# Tuning a nanobody against a DUF3168 protein

The nanobody covered a patch of strands and loops on the DUF3168 domain-containing protein from Lichenihabitans psoromatis, where exposed hydrophobic side chains lay beside acidic ones. All structures and outcomes here were computed, and none was confirmed by experiment.

Target: MIEPTYALQVAMTAALKAGQGVGAPLFDRVPVTTPDPYVSLGDHRFVPAAADCLDRLGAVHSTLHVFSTAYGSKEARAIAGAIIDRLDHAVIDLGPDWGAIEIAFTGSRIVPEPDGKTSHVVITFTTLLDPA

Starting nanobody: EVQLVESGGGLVQTGDSLRLSCAASGSLYRIWLMAWFRQAPGKQRELVARVSSVGRTKYADFAKVRFTISRDTAKQTVYLQMSSLRPEDTAVYYCAVATPFQTYWGQGTQVTVSS

The two are predicted to dock like this:
Amino acid sequence: MIEPTYALQVAMTAALKAGQGVGAPLFDRVPVTTPDPYVSLGDHRFVPAAADCLDRLGAVHSTLHVFSTAYGSKEARAIAGAIIDRLDHAVIDLGPDWGAIEIAFTGSRIVPEPDGKTSHVVITFTTLLDPA
Amino acid sequence: EVQLVESGGGLVQTGDSLRLSCAASGSLYRIWLMAWFRQAPGKQRELVARVSSVGRTKYADFAKVRFTISRDTAKQTVYLQMSSLRPEDTAVYYCAVATPFQTYWGQGTQVTVSS
């Protein structure tokens, strides 16, 4: 079974960059001095399914983070909305080892930051993997 | 609470056809995959066929020629058309539905194929 998380990240990045983008730069690993707003999208967890359940299907659980220091949460929420709009129901191609798949939005939340100024939105997706 | 309701099982003779149906009783957030499994007495549960949200299908080797899986997305229903039934197809047939949060299983429907 080919490990799929980098291919999924590349496909997600392409979807998020299309057109006008989501209103912030995207990072796998955020550089130390990155100005806000920005999106972190490097967090993917692959879970292979048990063979006796769904015949070796797997899932990738992805967590994206939006950071903004604009006053209030409006900017962070707008970027999160654009991310959800582009990724939910997206059908992506992960190359020859994985069939066409669909990304499902599974939740979002605002996390309080200790500085009281940063808006931080956590967005989760789950992607079902359908081996070719 | 969501429940899967299978129907269409029964006693038939070798060579007959049956169509199994499975419908979800409640609204599911997202259906990724619908599947049929079977378990014969003394054997492990095995995949018969599955169909994904984008229409991709997969069949066990024993099912490739004789069985067809299909779904009706509007009704949250999956079907298994079984043709040229043989005594070795005798089993309890279970429907399964996968969502991003969990997999649901039906209670099963008995299919018995007599000689």

Numbering runs sequentially along each chain, without an antibody scheme. Initially, binder R30 formed salt bridges with target D88 and E102, binder R50 and R56 paired with target D130, and binder W32 and L33 supplied hydrophobic packing. Each candidate was built from, and compared with, the template: the best design so far.

## 1. S53R/K58F

S53R/K58F underperformed in silico. In CDR2, S53 had hydrogen-bonded to target E102 and K58 had paired with target D55. The candidate could not be placed reliably, but arginine may have crowded the serine's site, and phenylalanine could not supply a salt bridge.

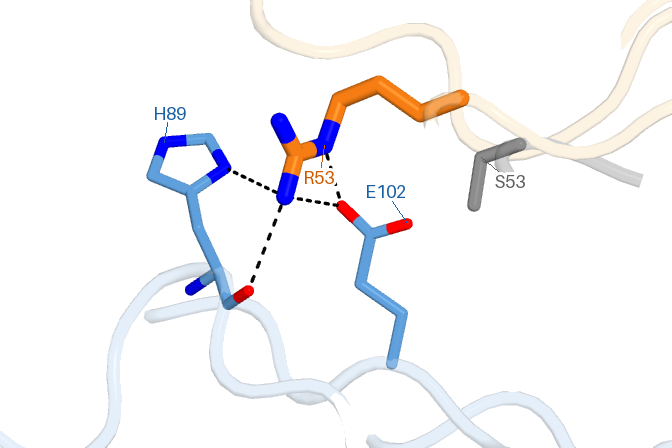
S53R near target H89 and E102, with the old side chain gray, the new one orange and target residues blue. Only one of the repeated predictions is pictured each time, with dashes for its possible hydrogen bonds; the text goes by what most predictions agree on, which may be fewer bonds.

## 2. Y29W/W32Q

Y29W/W32Q left predicted binding about the same and was not kept. In CDR1, W29 lost the tyrosine's hydrogen bond to the target F105 backbone. Q32 gave up packing against target A104, T126 and T127 but bonded to the E102 backbone, perhaps compensating.

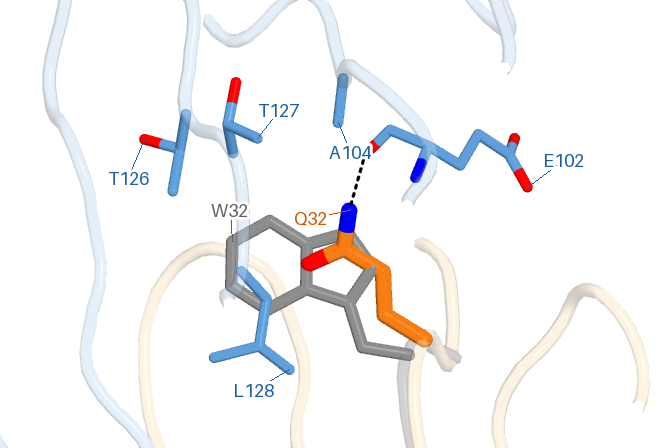
W32Q beside target E102, A104 and T126 to L128.

## 3. R50L/P100D

R50L/P100D was predicted to diminish binding sharply. R50 had paired with target D130, while P100 in CDR3 had rested on target A104. No dependable pose emerged; removing a positive charge and adding a negative one may have suited this acidic surface poorly.

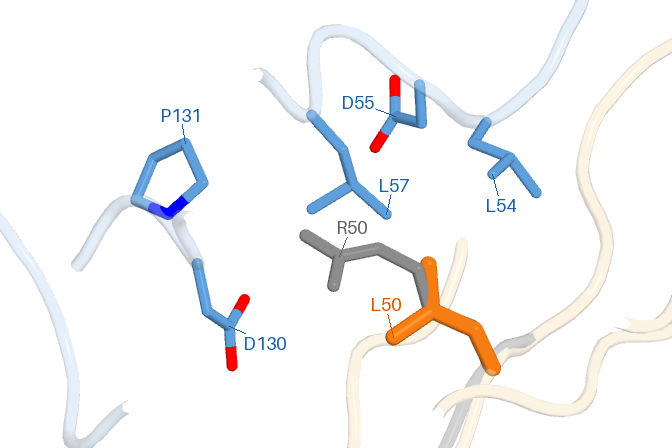
R50L laid onto the template's pose, near target D55, L57 and D130.

## 4. R30E/L33M

R30E/L33M was far less likely to bind, by the model. L33 had touched target L54 and L57, and R30 had bridged target D88 and E102. Glutamate plausibly repelled those acids, although the pose was uncertain and methionine's effect was not isolated.

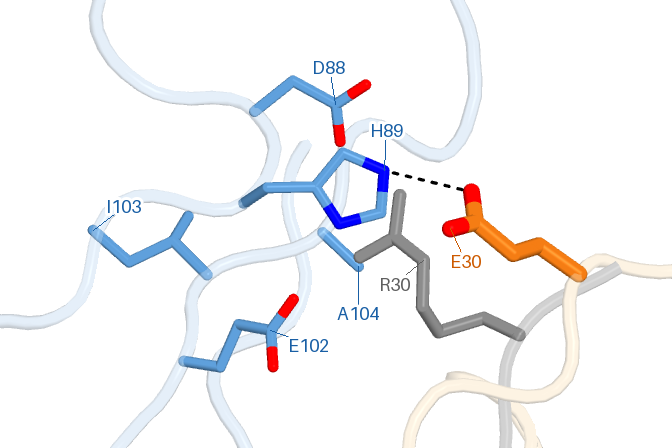
R30E near target D88, H89 and E102.

## 5. W32F/L33F

W32F/L33F roughly matched the template in silico and was set aside. F32 retained most of the tryptophan's packing, and F33 exchanged target L54 for L128 while keeping L57. Both sites stayed hydrophobic, which may explain the tolerance.

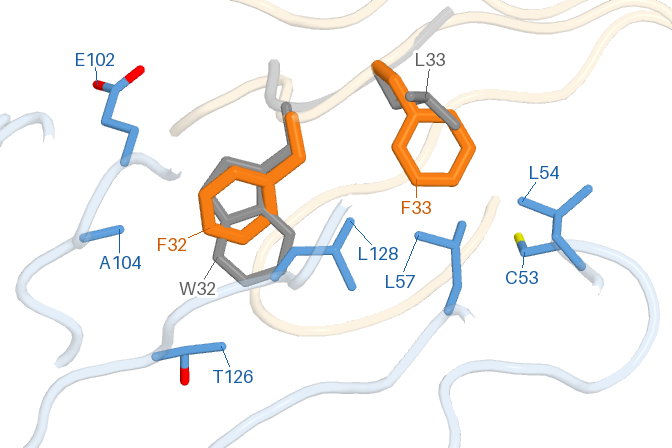
W32F/L33F against target L57, A104, T126 and L128.

## 6. R50F/R56I

With R50F/R56I, predicted binding hardly changed, and the template stood. Both arginine salt bridges to target D130 disappeared, but both new side chains packed against target I101. Binder K58 also took up pairing with D130, possibly offsetting the loss.

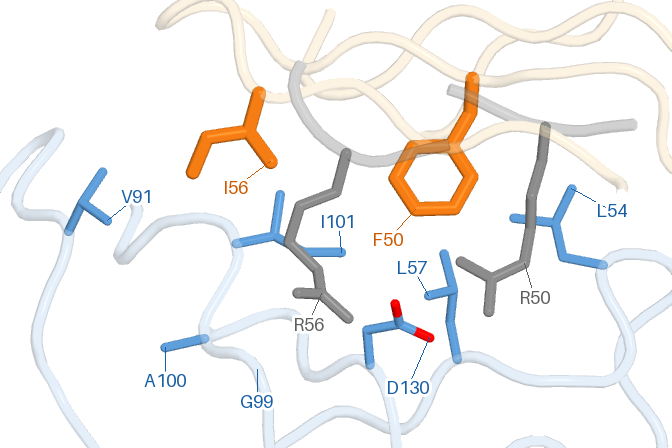
R50F/R56I near target L57, V91, I101 and D130.

## 7. L33I/A98V

L33I/A98V was predicted to boost binding greatly and became the template. I33 kept target L57, left L54 and reached L128 and D130. In CDR3, A98 had only grazed target L54, whereas V98 packed against L57 and L128. The two branched side chains thus converged on the same leucines, suggesting a snugger hydrophobic fit, though neither could be credited alone. Nearby, binder I31 gained contact with target E102, while binder W32 lost target A104 and T126.

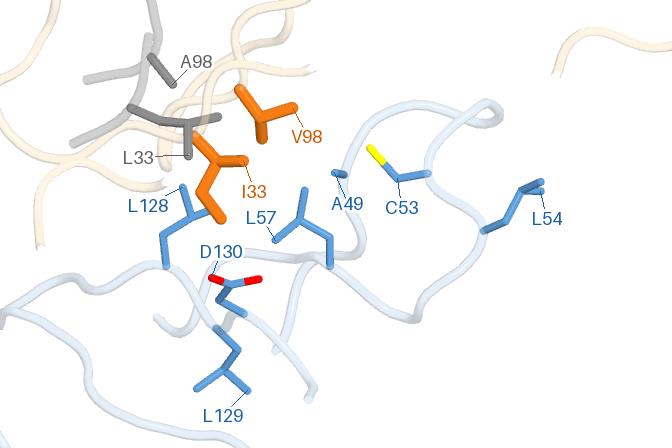
L33I/A98V among target L54, L57, L128 and D130.

## 8. R56H/K58Q

R56H/K58Q badly underperformed the new template in silico. R56 had formed a salt bridge with target D130, and K58 with target D55. H56 managed only a hydrogen bond to D130 and Q58 scarcely reached the target, so largely neutral polar groups seemed poor substitutes for these charges.

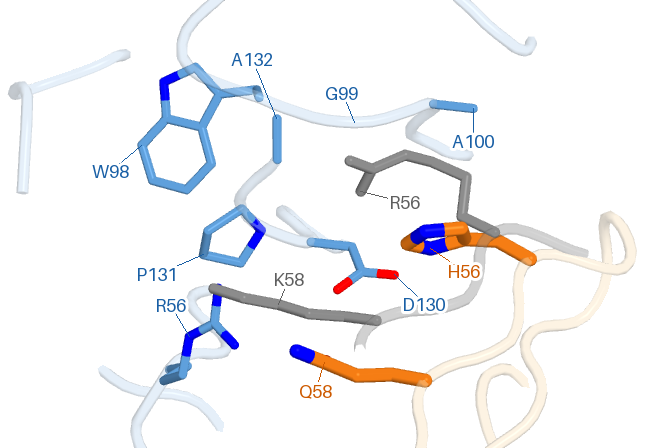
R56H/K58Q near target G99, A100 and D130.

## 9. R50K/F101Y

By the model, R50K/F101Y was about as likely to bind as the template, which was retained. K50 preserved the salt bridge to target D130, though not to D55, and Y101 still lay against target H61. These conservative mutations apparently kept enough of the original chemistry.

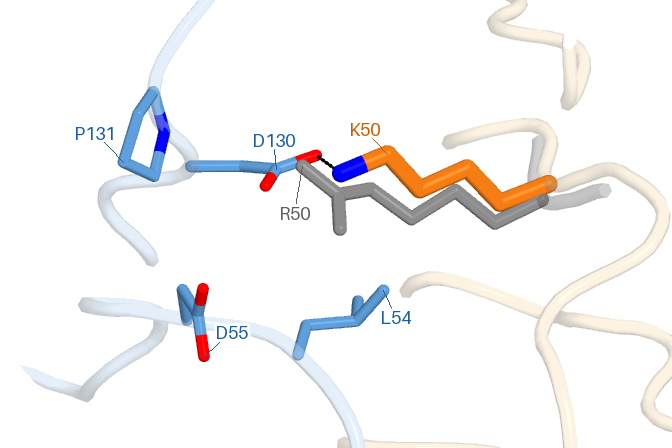
R50K beside target D55, D130 and P131.

## 10. I33P/V98A

I33P/V98A greatly diminished predicted binding. Both residues had packed against target L57 and L128, and the candidate had no trustworthy pose. Because earlier designs had docked with A98, proline was the likelier cause of the lost pose, perhaps by distorting the backbone.

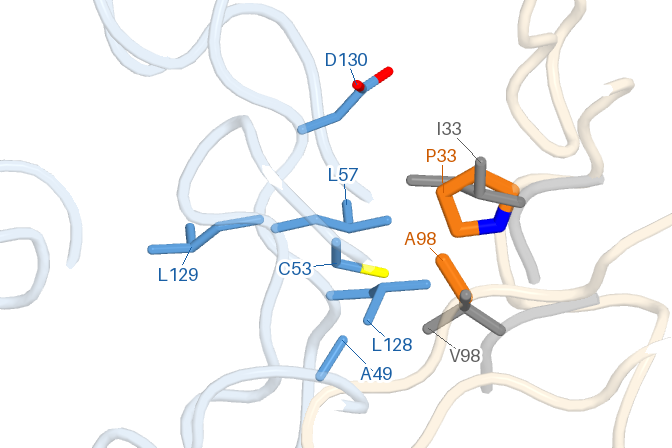
I33P/V98A laid onto the template's pose, near target L57 and L128.

## 11. R30L/P100Y

R30L/P100Y made binding much less likely, by the model. Y100 gained packing against target A59, H61 and L128, plus a hydrogen bond to H61. L30, however, lost the salt bridges to target D88 and E102, which probably outweighed those gains.

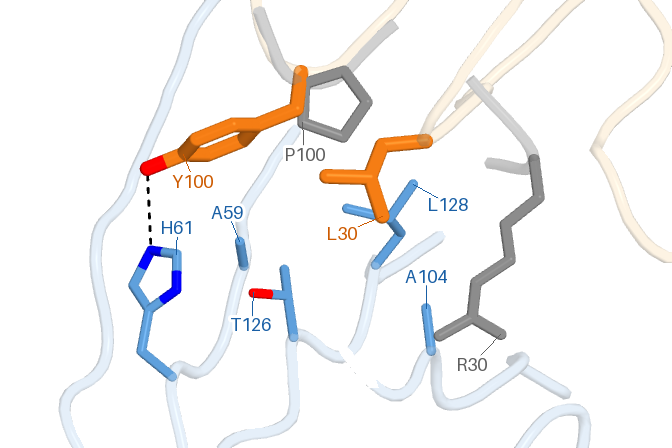
R30L/P100Y near target H61, A104 and L128, with the old binder laid onto the new pose.

## 12. I31Y/R50I

In silico, I31Y/R50I underperformed by a wide margin. I31 had nestled among target E102, I103, A104 and L128, where tyrosine may have been too large. Isoleucine also could not reproduce R50's salt bridges. Without a credible pose, the cause stayed open.

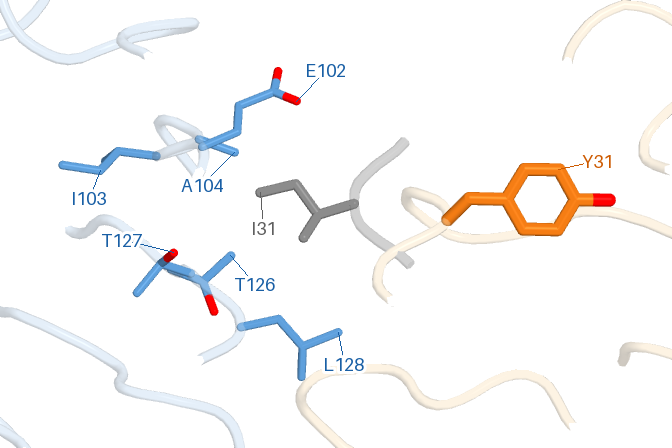
I31Y laid onto the template's pose, near target E102 to A104 and L128.

## 13. K58R/T99N

K58R/T99N was predicted to diminish binding substantially. R58 traded a salt bridge with target D55 for a hydrogen bond to the P131 backbone, and N99 lost a marginal contact with target L128. CDR1 contacts also rearranged, but these changes did not clearly explain so large a drop.

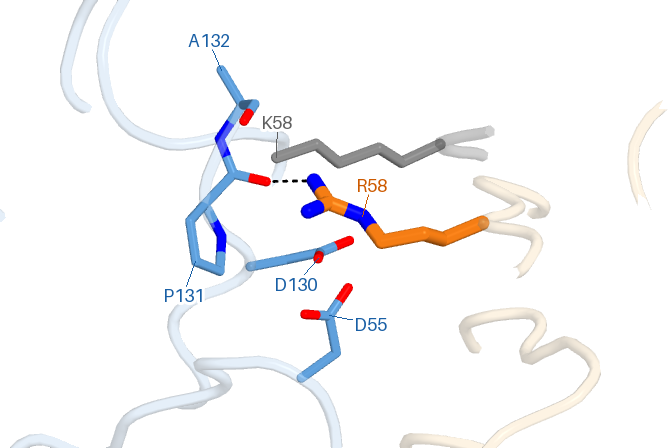
K58R near target D55, D130 and P131.

## 14. I31V/I33F

The model rated I31V/I33F far less likely to bind. F33 touched the same target residues as I33, whereas the shorter V31 lost its hold on target E102, I103, A104 and L128. That implicated position 31, although phenylalanine's bulk may have contributed.

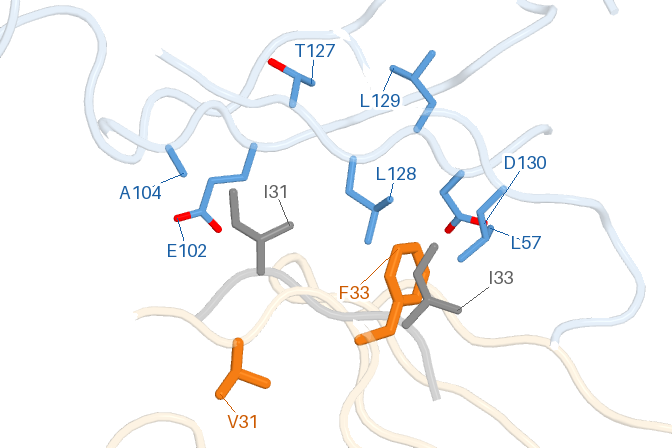
I31V/I33F near target L57, E102, A104 and L128.

## 15. T99R/P100F

T99R/P100F underperformed heavily in silico. P100 had rested on target T126, but neither new side chain held a stable contact, and the nanobody shifted. Adding bulk while removing a rigid proline may have reshaped CDR3.

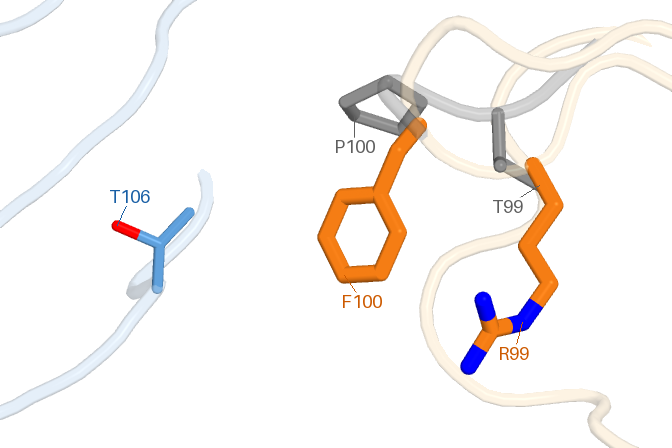
T99R/P100F with target T106, the old binder laid onto the new pose.

## 16. Y29P/R50D

Y29P/R50D outperformed the template in silico and replaced it. The mutated residues' own contacts did not explain this: P29 lost packing against target A104 and T126, and D50 gave up salt bridges to sit near the like-charged target D130.

The benefit may have been indirect. Binder K58 now paired with target D130, binder R56 bonded to the target W98 backbone, and proline may have stiffened CDR1. However, the same K58 pairing had appeared in candidate 6 without a net gain.

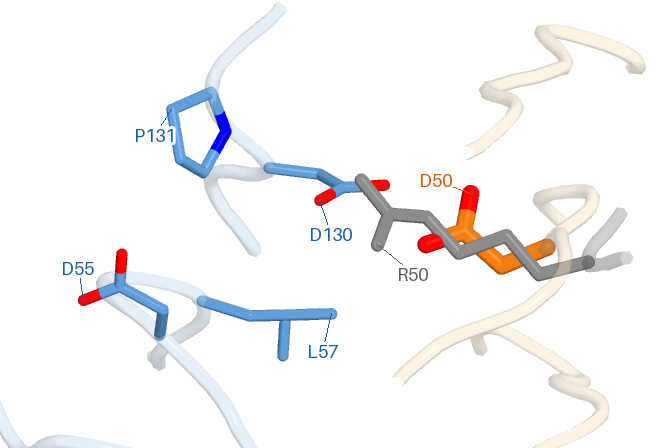
R50D near target D55, L57 and D130.

## 17. D50F/T103N

Predicted binding diminished steeply with D50F/T103N. D50 had lain near target D130, and binder T103 had only brushed target A49 and L54. The pose was unresolved and the cause unclear, since F50 had been tolerated among different neighbors in candidate 6.

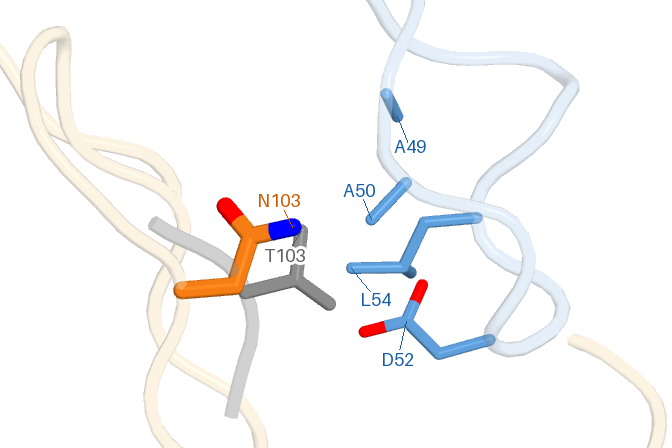
T103N near target A49, A50, D52 and L54.

## 18. R30Q/K58R

R30Q/K58R was much less likely to bind, by the model. R58 kept the salt bridge to target D130 and added one to D55, while Q30 lost both of its bridges and retained only packing against target H89. That loss was a plausible cause, although K58R had also featured in candidate 13's decline.

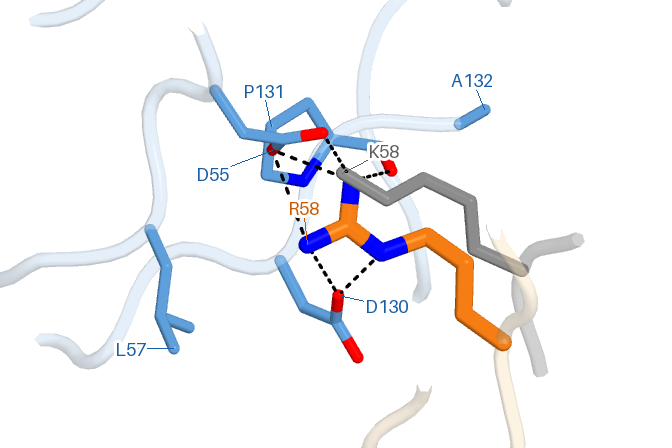
K58R beside target D55, D130 and P131.

## The resulting design

The best design was candidate 16, which carried Y29P/L33I/R50D/A98V. It far outperformed the starting nanobody in silico and had a confidently predicted interface.

Final nanobody: EVQLVESGGGLVQTGDSLRLSCAASGSLPRIWIMAWFRQAPGKQRELVADVSSVGRTKYADFAKVRFTISRDTAKQTVYLQMSSLRPEDTAVYYCAVVTPFQTYWGQGTQVTVSS

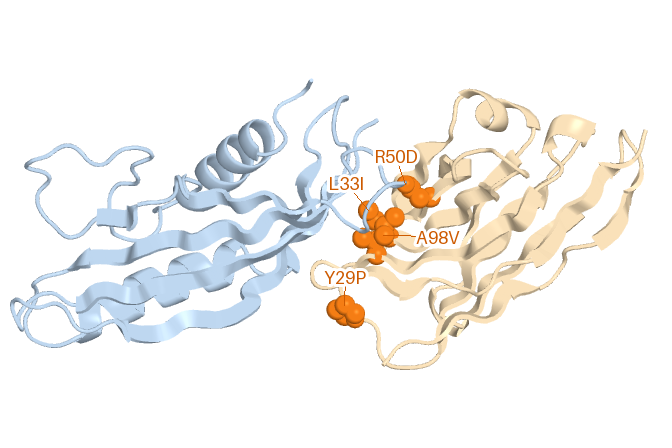
The final complex, with the target pale blue, the binder pale orange and side chains that differ from the start as orange spheres.

## What this target wants from a binder

The predictions favored a hydrophobic center flanked by positive charges. Branched aliphatic side chains at binder positions 33 and 98 covered target L57 and L128, with binder I31 fitting against target E102 to A104. Around them, binder F37 covered target C53 and L54, while binder P100 and F101 met target H61.

On one flank, the model preferred arginine at binder position 30, facing target D88 and E102. On the other, binder R56 and K58 engaged target D130. Binder position 50 did not need a positive charge, and positions 29 and 32 tolerated varied side chains.

Because mutations came in pairs, individual preferences remained inferences. Still, the predictions argued against replacing binder R30, K58 or P100, resizing I31, or putting proline at position 33. Extra contacts elsewhere did not rescue any candidate that lost R30's salt bridges.